Biochemist: The target is a LexA family protein from Bacillales, possibly just one domain of it: MTMYYNFRRPSRAERVMAQEEEILLIIKDYYSKKGYSPTVREIAKKSQVSSTSTVLRYLNRLQDKGKISWETKMPRTIKVNTNII

The starting nanobody, numbered sequentially along the chain, is: QVQLVESGGGSVQAGGSLRLSCAASGSTSSVYAVGWFRQAPGKEREGVAALYTLSGSTYYANSVKGRFTVSLDNAKNTVYLQMNSLKPEDTALYYCAAADTVTSSLLDPEKYDYWGQGTQVTVSA

Backbone model:
Amino acid sequence: MTMYYNFRRPSRAERVMAQEEEILLIIKDYYSKKGYSPTVREIAKKSQVSSTSTVLRYLNRLQDKGKISWETKMPRTIKVNTNII
Amino acid sequence: QVQLVESGGGSVQAGGSLRLSCAASGSTSSVYAVGWFRQAPGKEREGVAALYTLSGSTYYANSVKGRFTVSLDNAKNTVYLQMNSLKPEDTALYYCAAADTVTSSLLDPEKYDYWGQGTQVTVSA
């Protein structure tokens, strides 16, 4: 423990949680504006995450946790599960 | 644009429990984080517990981990703080706060835009 590191920077776990929340927000905002869900590429463009492969990893994690429903072979099928939040 | 009203504060003996409520109204669909903060006399305001509203992910200060639980009831637009195994050191004015931006610093009060007036919790030895 260092007394000078009471400076509040986010841990890796906190950064992952924030990134997951940002991705959910992007999906929700996109649907609100367009009337349909974004593609993985469109999520990547709106996030700080630079690659579609990284976005896919987050989406799979969110689906495994039950926070989204997704037909991975069908475009524009990502839904945020409000019953879990 | 978001109004927050805390309730549930009071006096309790050490080892007891209290449940705080934070009822939200107004533009609540734009709230992405809700946090509980506390301030004891002569001390700075500190983050206690918080959650993200979309993912439901929670984060706790080390001093309350395992004793306090934050939760959200979307149907009632209400966030709760269940406080168990209370200690005299938990005595403080407790605030609910809401943020309309996503932040990775959930326990940083400077990241929160909307605040309630607070509810007092007093824990006697």

The structures and binding effects here may be plausible, but all are computed rather than measured.

Does Y52S + L54N reduce the nanobody's binding to the target?

Structural biologist: Yes, the predicted drop is large. In the starting binder's CDR2, Y52 rests against target M17, A18 and E21, and L54 against E21, L24 and L25. This candidate finds no reliable pose. Smaller polar side chains probably cover that helix poorly, though I can't separate the two substitutions.

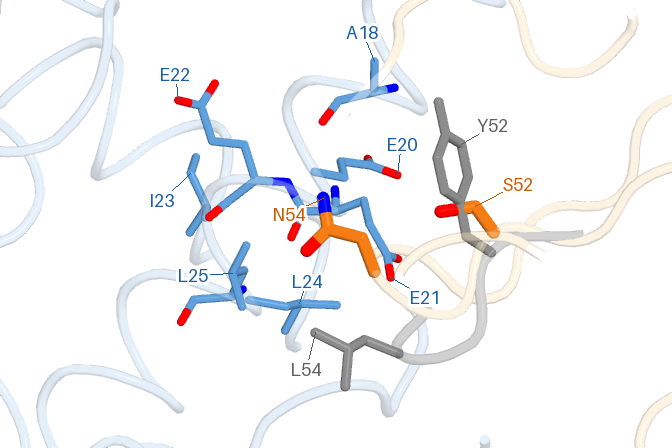
Y52S + L54N overlaid on the earlier pose near target A18, E21, L24 and L25, with old side chains gray, new ones orange and target residues blue. Only one of the repeated predictions is pictured each time, with dashes for its possible hydrogen bonds; a bond that most other predictions lack is treated as absent in the text.

Biochemist: How does S29E + V102Y compare with the running best, still the starting design?

Structural biologist: It probably underperforms. In CDR1, position 29 goes from grazing target K28 to a backbone hydrogen bond with it. In CDR3, V102 contacts target A18 and E21, whereas tyrosine contacts A18 and E22 and hydrogen-bonds to A18's backbone. The pose shifts, and binder S104 loses target P10, which may outweigh the new bonds.

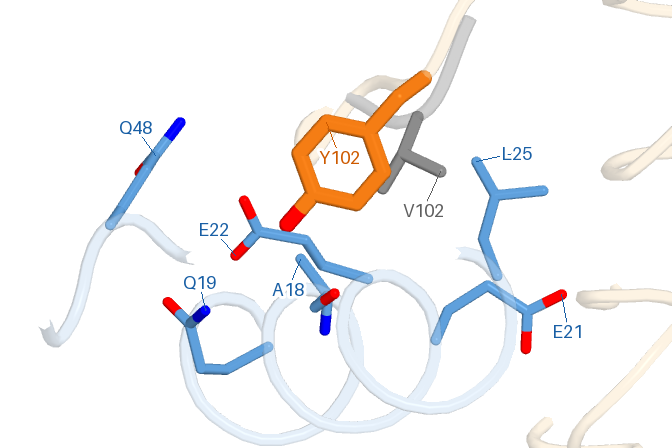
V102Y beside target A18, E21, E22 and L25.

Biochemist: What does Y52R + L54F do to affinity?

Structural biologist: It sharply reduces predicted affinity, leaving no dependable pose. Arginine puts a charge where the tyrosine ring meets target M17 and A18, and phenylalanine adds bulk beside target L24 and L25. Either could be responsible.

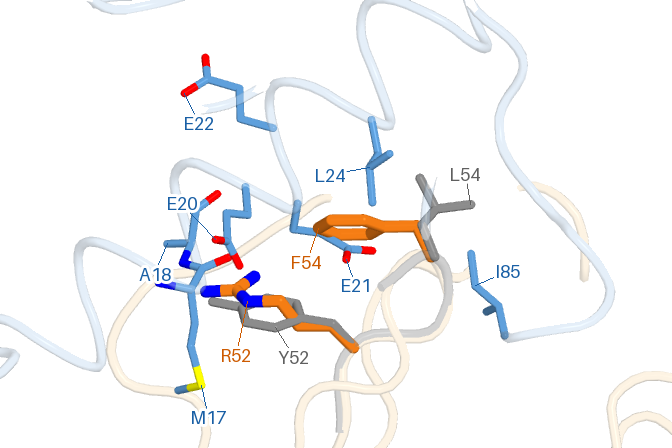
Y52R + L54F superimposed on the earlier pose, near target M17, A18, E21 and L24.

Biochemist: Does E110R + D113N undermine what the running best already does well?

Structural biologist: No, it is predicted to build on it, and becomes the running best. Neither original CDR3 residue touches the target consistently, nor does N113, and R110 sits near the like charge of target R8. The contacts don't explain the gain.

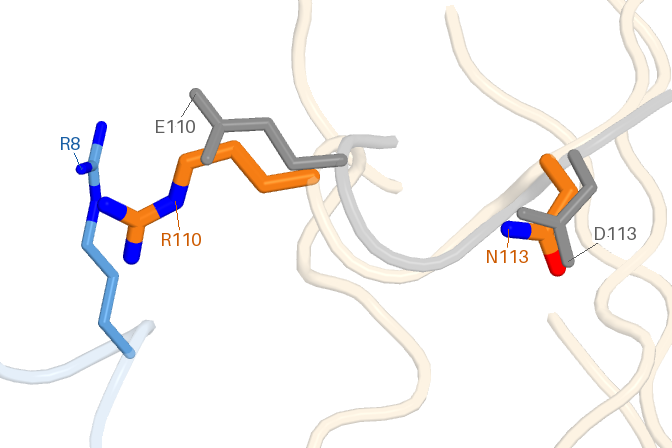
E110R + D113N with target R8.

Biochemist: Does S105L improve binding, or is it a liability?

Structural biologist: It improves predicted binding and is carried forward. Serine only brushes target P10, while leucine lies against both R8 and P10. Its larger nonpolar side chain probably suits the proline ring and the hydrocarbon portion of the arginine in this target loop.

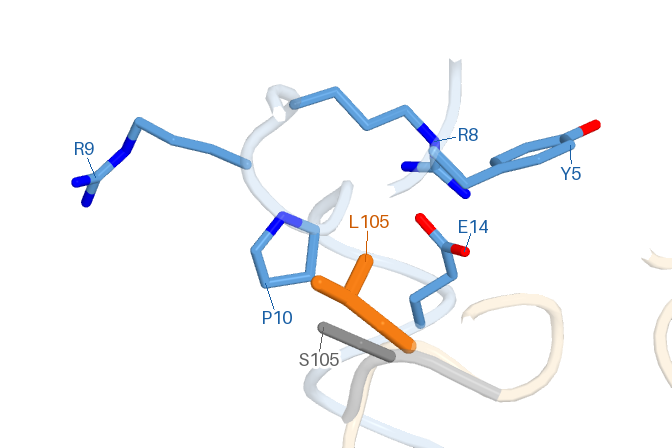
S105L near target Y5, R8, R9 and P10.

Biochemist: Does S104V + L107F weaken binding?

Structural biologist: No, predicted binding holds, and the running best stays. Valine keeps serine's contact with target P10 and adds E14, R15 and A18. Phenylalanine, however, loses the contact that binder L107 makes with target Y5. These CDR3 changes may cancel, or neither may matter much.

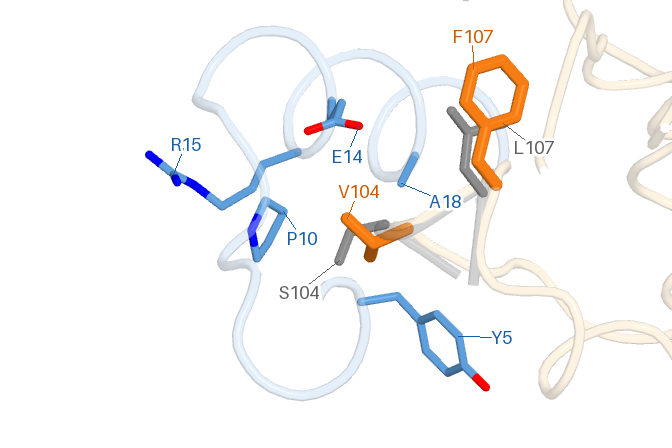
S104V + L107F with target Y5, P10, E14, R15 and A18.

Biochemist: How does Y52R alone measure up against the running best?

Structural biologist: It probably falls far short. Arginine still reaches target A18 and E21 but loses M17, as do binder S57 and Y59. Binder L54 also loses its packing against target E21, while S104 picks up E14. I infer that the ring supports CDR2's fit around the methionine. This substitution could be enough to explain the Y52R + L54F result.

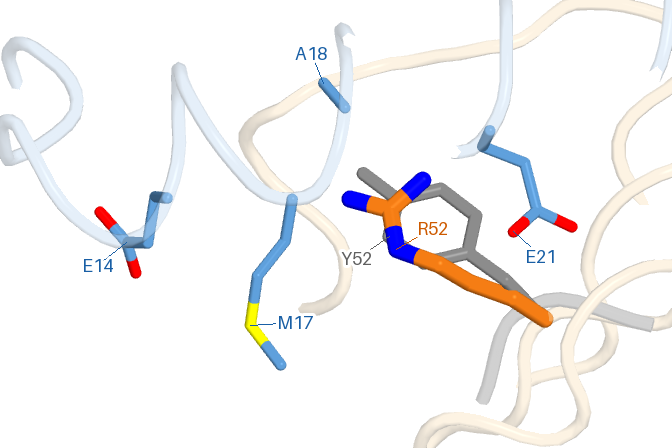
Y52R facing target E14, M17, A18 and E21.

Biochemist: What happens to affinity with S29E + R110K?

Structural biologist: Predicted affinity stays about level, so neither is kept. Glutamate, like serine, only skims target K28. In the running best, binder R110 now leans on target N6 and hydrogen-bonds to its backbone, whereas lysine hardly reaches it. That bond therefore seems dispensable.

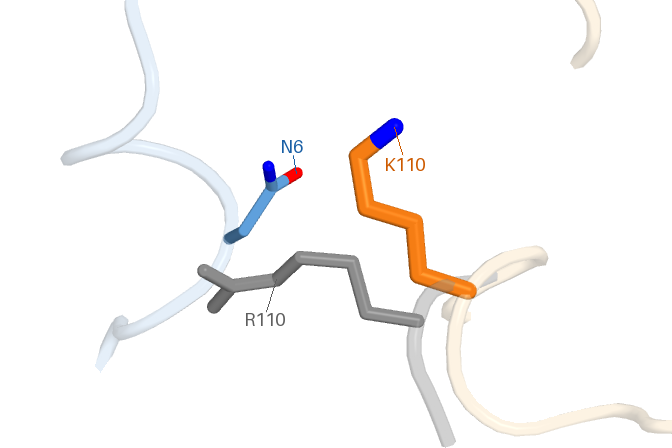
R110K next to target N6.

Biochemist: Does L54W + L105I undercut the running best?

Structural biologist: Yes, severely in the predictions, and no credible pose emerges. Tryptophan may be too large for binder L54's place against target E21, L24 and L25. Isoleucine branches closer to the backbone than leucine and could fit target R8 and P10 differently. Their individual effects are unresolved.

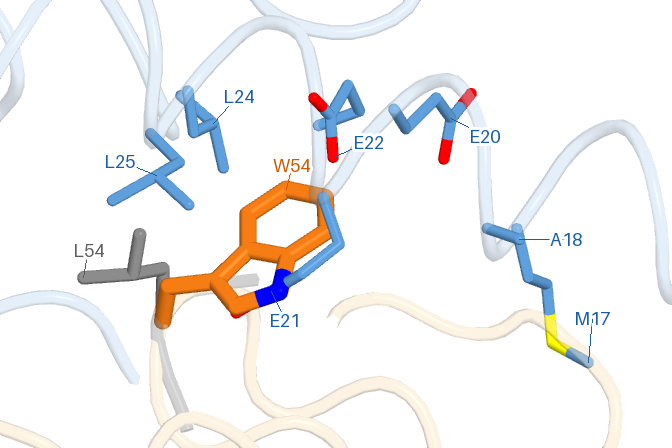
L54W placed on the earlier pose, near target E21, L24 and L25.

Biochemist: Is L54I + D108E an improvement or a liability?

Structural biologist: It is a predicted improvement, and the new running best. Isoleucine preserves leucine's contacts with target E21, L24 and L25, including the backbone hydrogen bond to E21. In CDR3, D108 only grazes target Y5, but the longer glutamate rests on F7. Binder L105 and R110 also gain target F7, and R110 gains Y5, while binder S57 loosens from target M17. A closer fit around F7 may be the reason, but neither substitution can be credited alone.

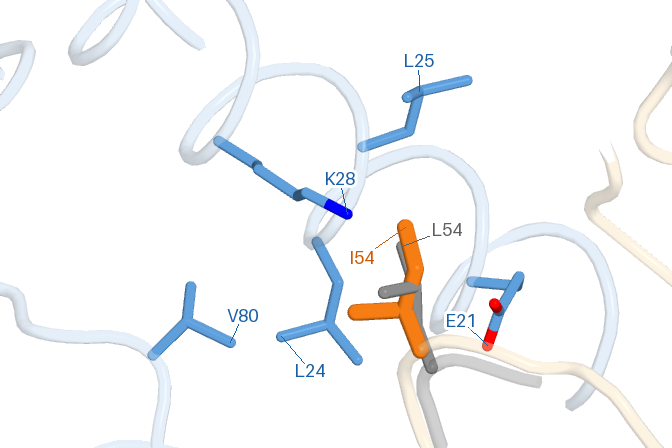
L54I among target E21, L24, L25, K28 and V80.

Biochemist: Does V102I + R110Y reduce binding?

Structural biologist: No, computed binding is about unchanged, and the pair is not adopted. Isoleucine extends valine's contacts from target A18 and E21 to E22 and L25. Tyrosine gives up arginine's packing on target Y5 and F7, only brushing the latter. Binder L105, E108 and K111 lose F7 too, although E108 gains a salt bridge to target R8. The gains and losses may balance.

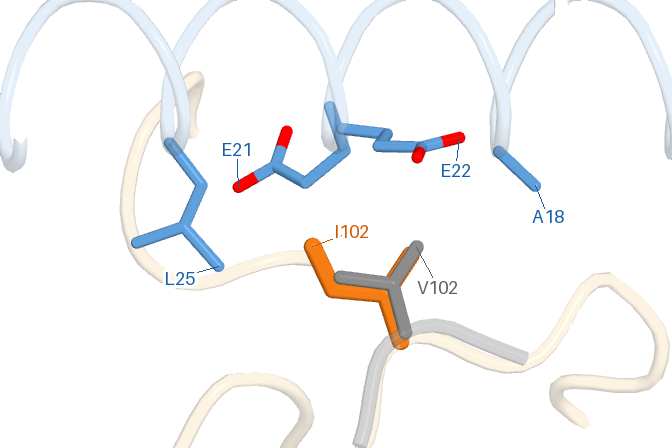
V102I alongside target A18, E21, E22 and L25.

Biochemist: Where does T103L stand relative to the running best?

Structural biologist: It probably matches it, so threonine stays. Both side chains make only glancing contact with target A18. Extra nonpolar surface at this CDR3 position seems to have little to cover.

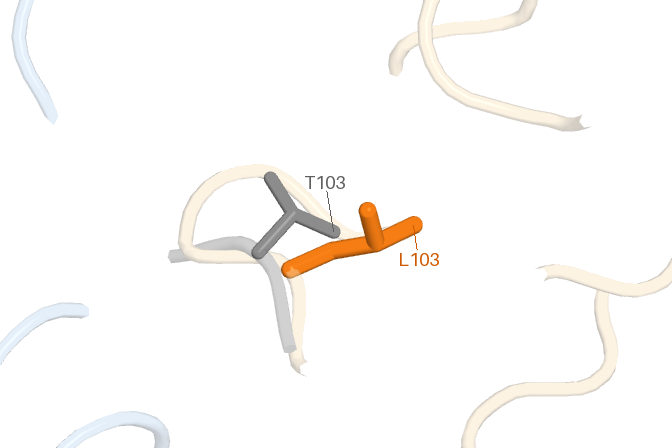
T103L, with no target residue near enough to be drawn.

Biochemist: What does L105R do to affinity?

Structural biologist: It lowers predicted affinity. Leucine contacts target F7, R8 and P10, and arginine keeps only P10. Binder E108 and R110 also lose target F7, and R110 loses Y5. A positive charge probably sits poorly near target R8, and leucine may help hold its CDR3 neighbors against that loop.

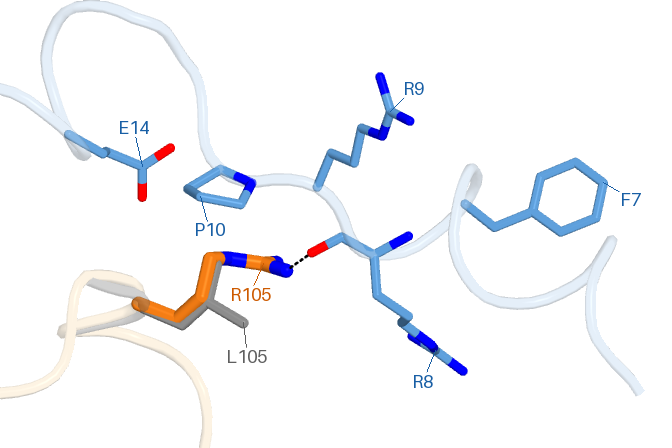
L105R near target F7, R8, R9 and P10.

Biochemist: Does I54G + S55I undermine the running best?

Structural biologist: Yes, the modelled loss is large, with no trustworthy pose. Glycine removes the side chain covering target L24 and L25. Binder S55 makes backbone hydrogen bonds with target E21 and K67, plus a side-chain bond to E21 that isoleucine cannot form. Both losses could matter.

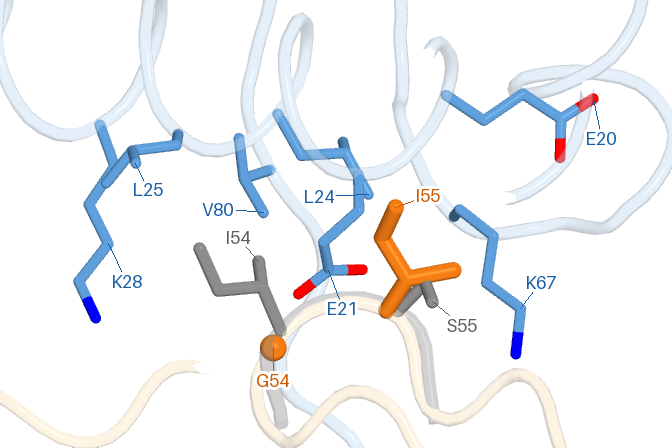
I54G + S55I overlaid on the earlier pose, near target E21, L24, L25 and K67.

Biochemist: Does V102R help binding or hinder it?

Structural biologist: Neither; it is predicted to be neutral and is not retained. Arginine trades valine's contacts with target A18 and E21 for packing and a salt bridge with E22. Binder Y32 and T53 gain contacts with target E21, but binder Y59 loses its hydrogen bond to target E14. The salt bridge may merely repay what is lost.

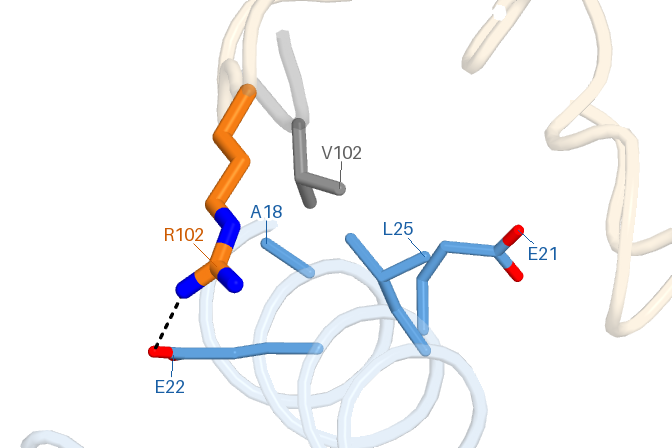
V102R beside target A18, E21, E22 and L25.

Biochemist: Does Y52P reduce binding?

Structural biologist: Yes, predicted binding falls. Proline keeps target E21 but loses tyrosine's contacts with M17 and A18. Binder T53, S104 and L106 gain contacts with target E21, E14 and M17 respectively, apparently without making up for it. A small nonpolar ring seems unable to replace the broad aromatic one.

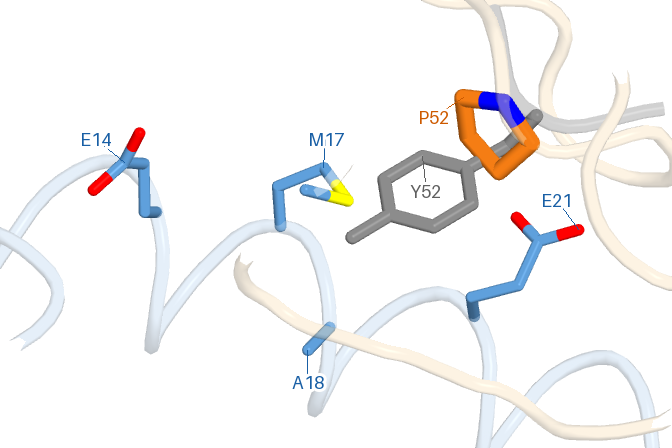
Y52P with target E14, M17, A18 and E21.

Biochemist: How does S57L compare with the running best?

Structural biologist: It probably does worse. This CDR2 serine is only just in touch with target M17, while leucine presses against M17 and K67. The added contacts don't account for the decline, though crowding near binder S55's bond with target K67 is conceivable.

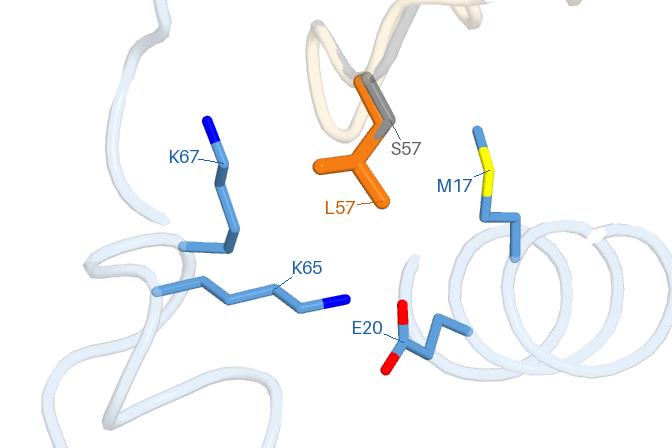
S57L near target M17, E20, K65 and K67.

Biochemist: What is the effect of Y52K + T103D on affinity?

Structural biologist: Predicted affinity drops steeply, and no pose is convincing. Lysine removes the ring that lies on target M17, A18 and E21, and aspartate adds a charge at a position that only skims target A18. The other results at position 52 make me suspect the lysine, but it isn't isolated here.

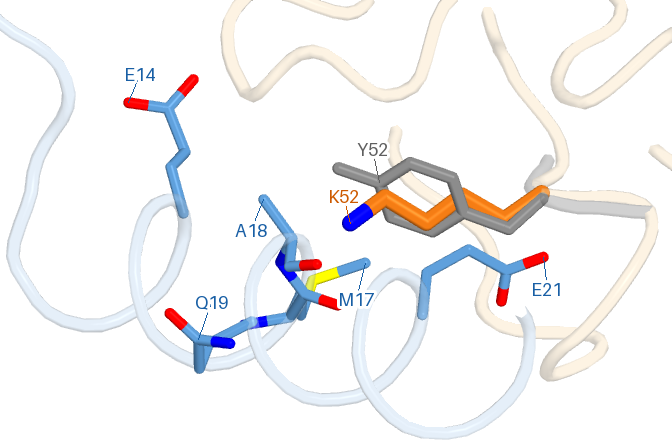
Y52K superimposed on the earlier pose, near target E14, M17, A18 and E21.

Biochemist: Which design comes out best overall?

Structural biologist: The one carrying L54I + S105L + D108E + E110R + D113N. It is predicted to bind far better than the start, with a confidently modelled interface. Its sequence is: QVQLVESGGGSVQAGGSLRLSCAASGSTSSVYAVGWFRQAPGKEREGVAALYTISGSTYYANSVKGRFTVSLDNAKNTVYLQMNSLKPEDTALYYCAAADTVTSLLLEPRKYNYWGQGTQVTVSA

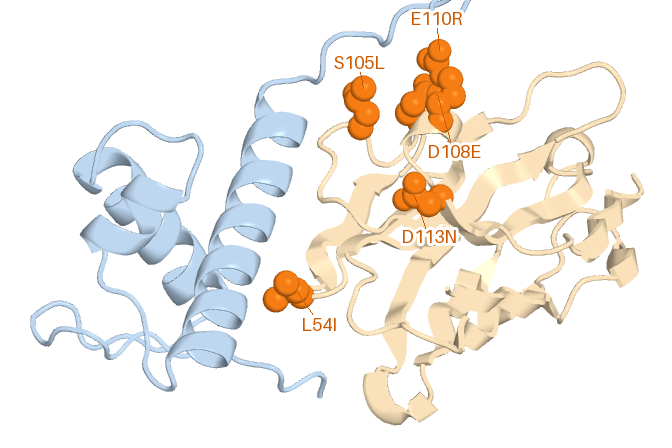
The whole final complex, with the target pale blue, the binder pale orange and side chains that differ from the start as orange spheres.

Biochemist: What does this target want from a binder?

Structural biologist: The predictions favor covering two surfaces. On the target helix, they favor tyrosine at binder position 52 against M17, A18 and E21, and leucine or isoleucine at 54 against L24 and L25. Binder S55 supplies hydrogen bonds to target E21 and K67. Around that core, binder Y32 meets target L25, binder Y59 meets E14 and M17, and binder V102 meets A18 and E21, with arginine also tolerated at 102.

On the target's N-terminal loop, they favor leucine at binder position 105 against F7, R8 and P10, over serine or arginine. The long side chains of binder E108, R110 and K111 gather around target F7, although position 110 appears more forgiving.

The predictions argue against replacing binder Y52, putting a positive charge at 105 or putting leucine at 57. Aromatic, polar or glycine replacements at 54 also look risky, though each appears only with a second substitution. Extra contacts alone do not reliably raise predicted affinity, so the models favor adding coverage while keeping the fit on both surfaces intact.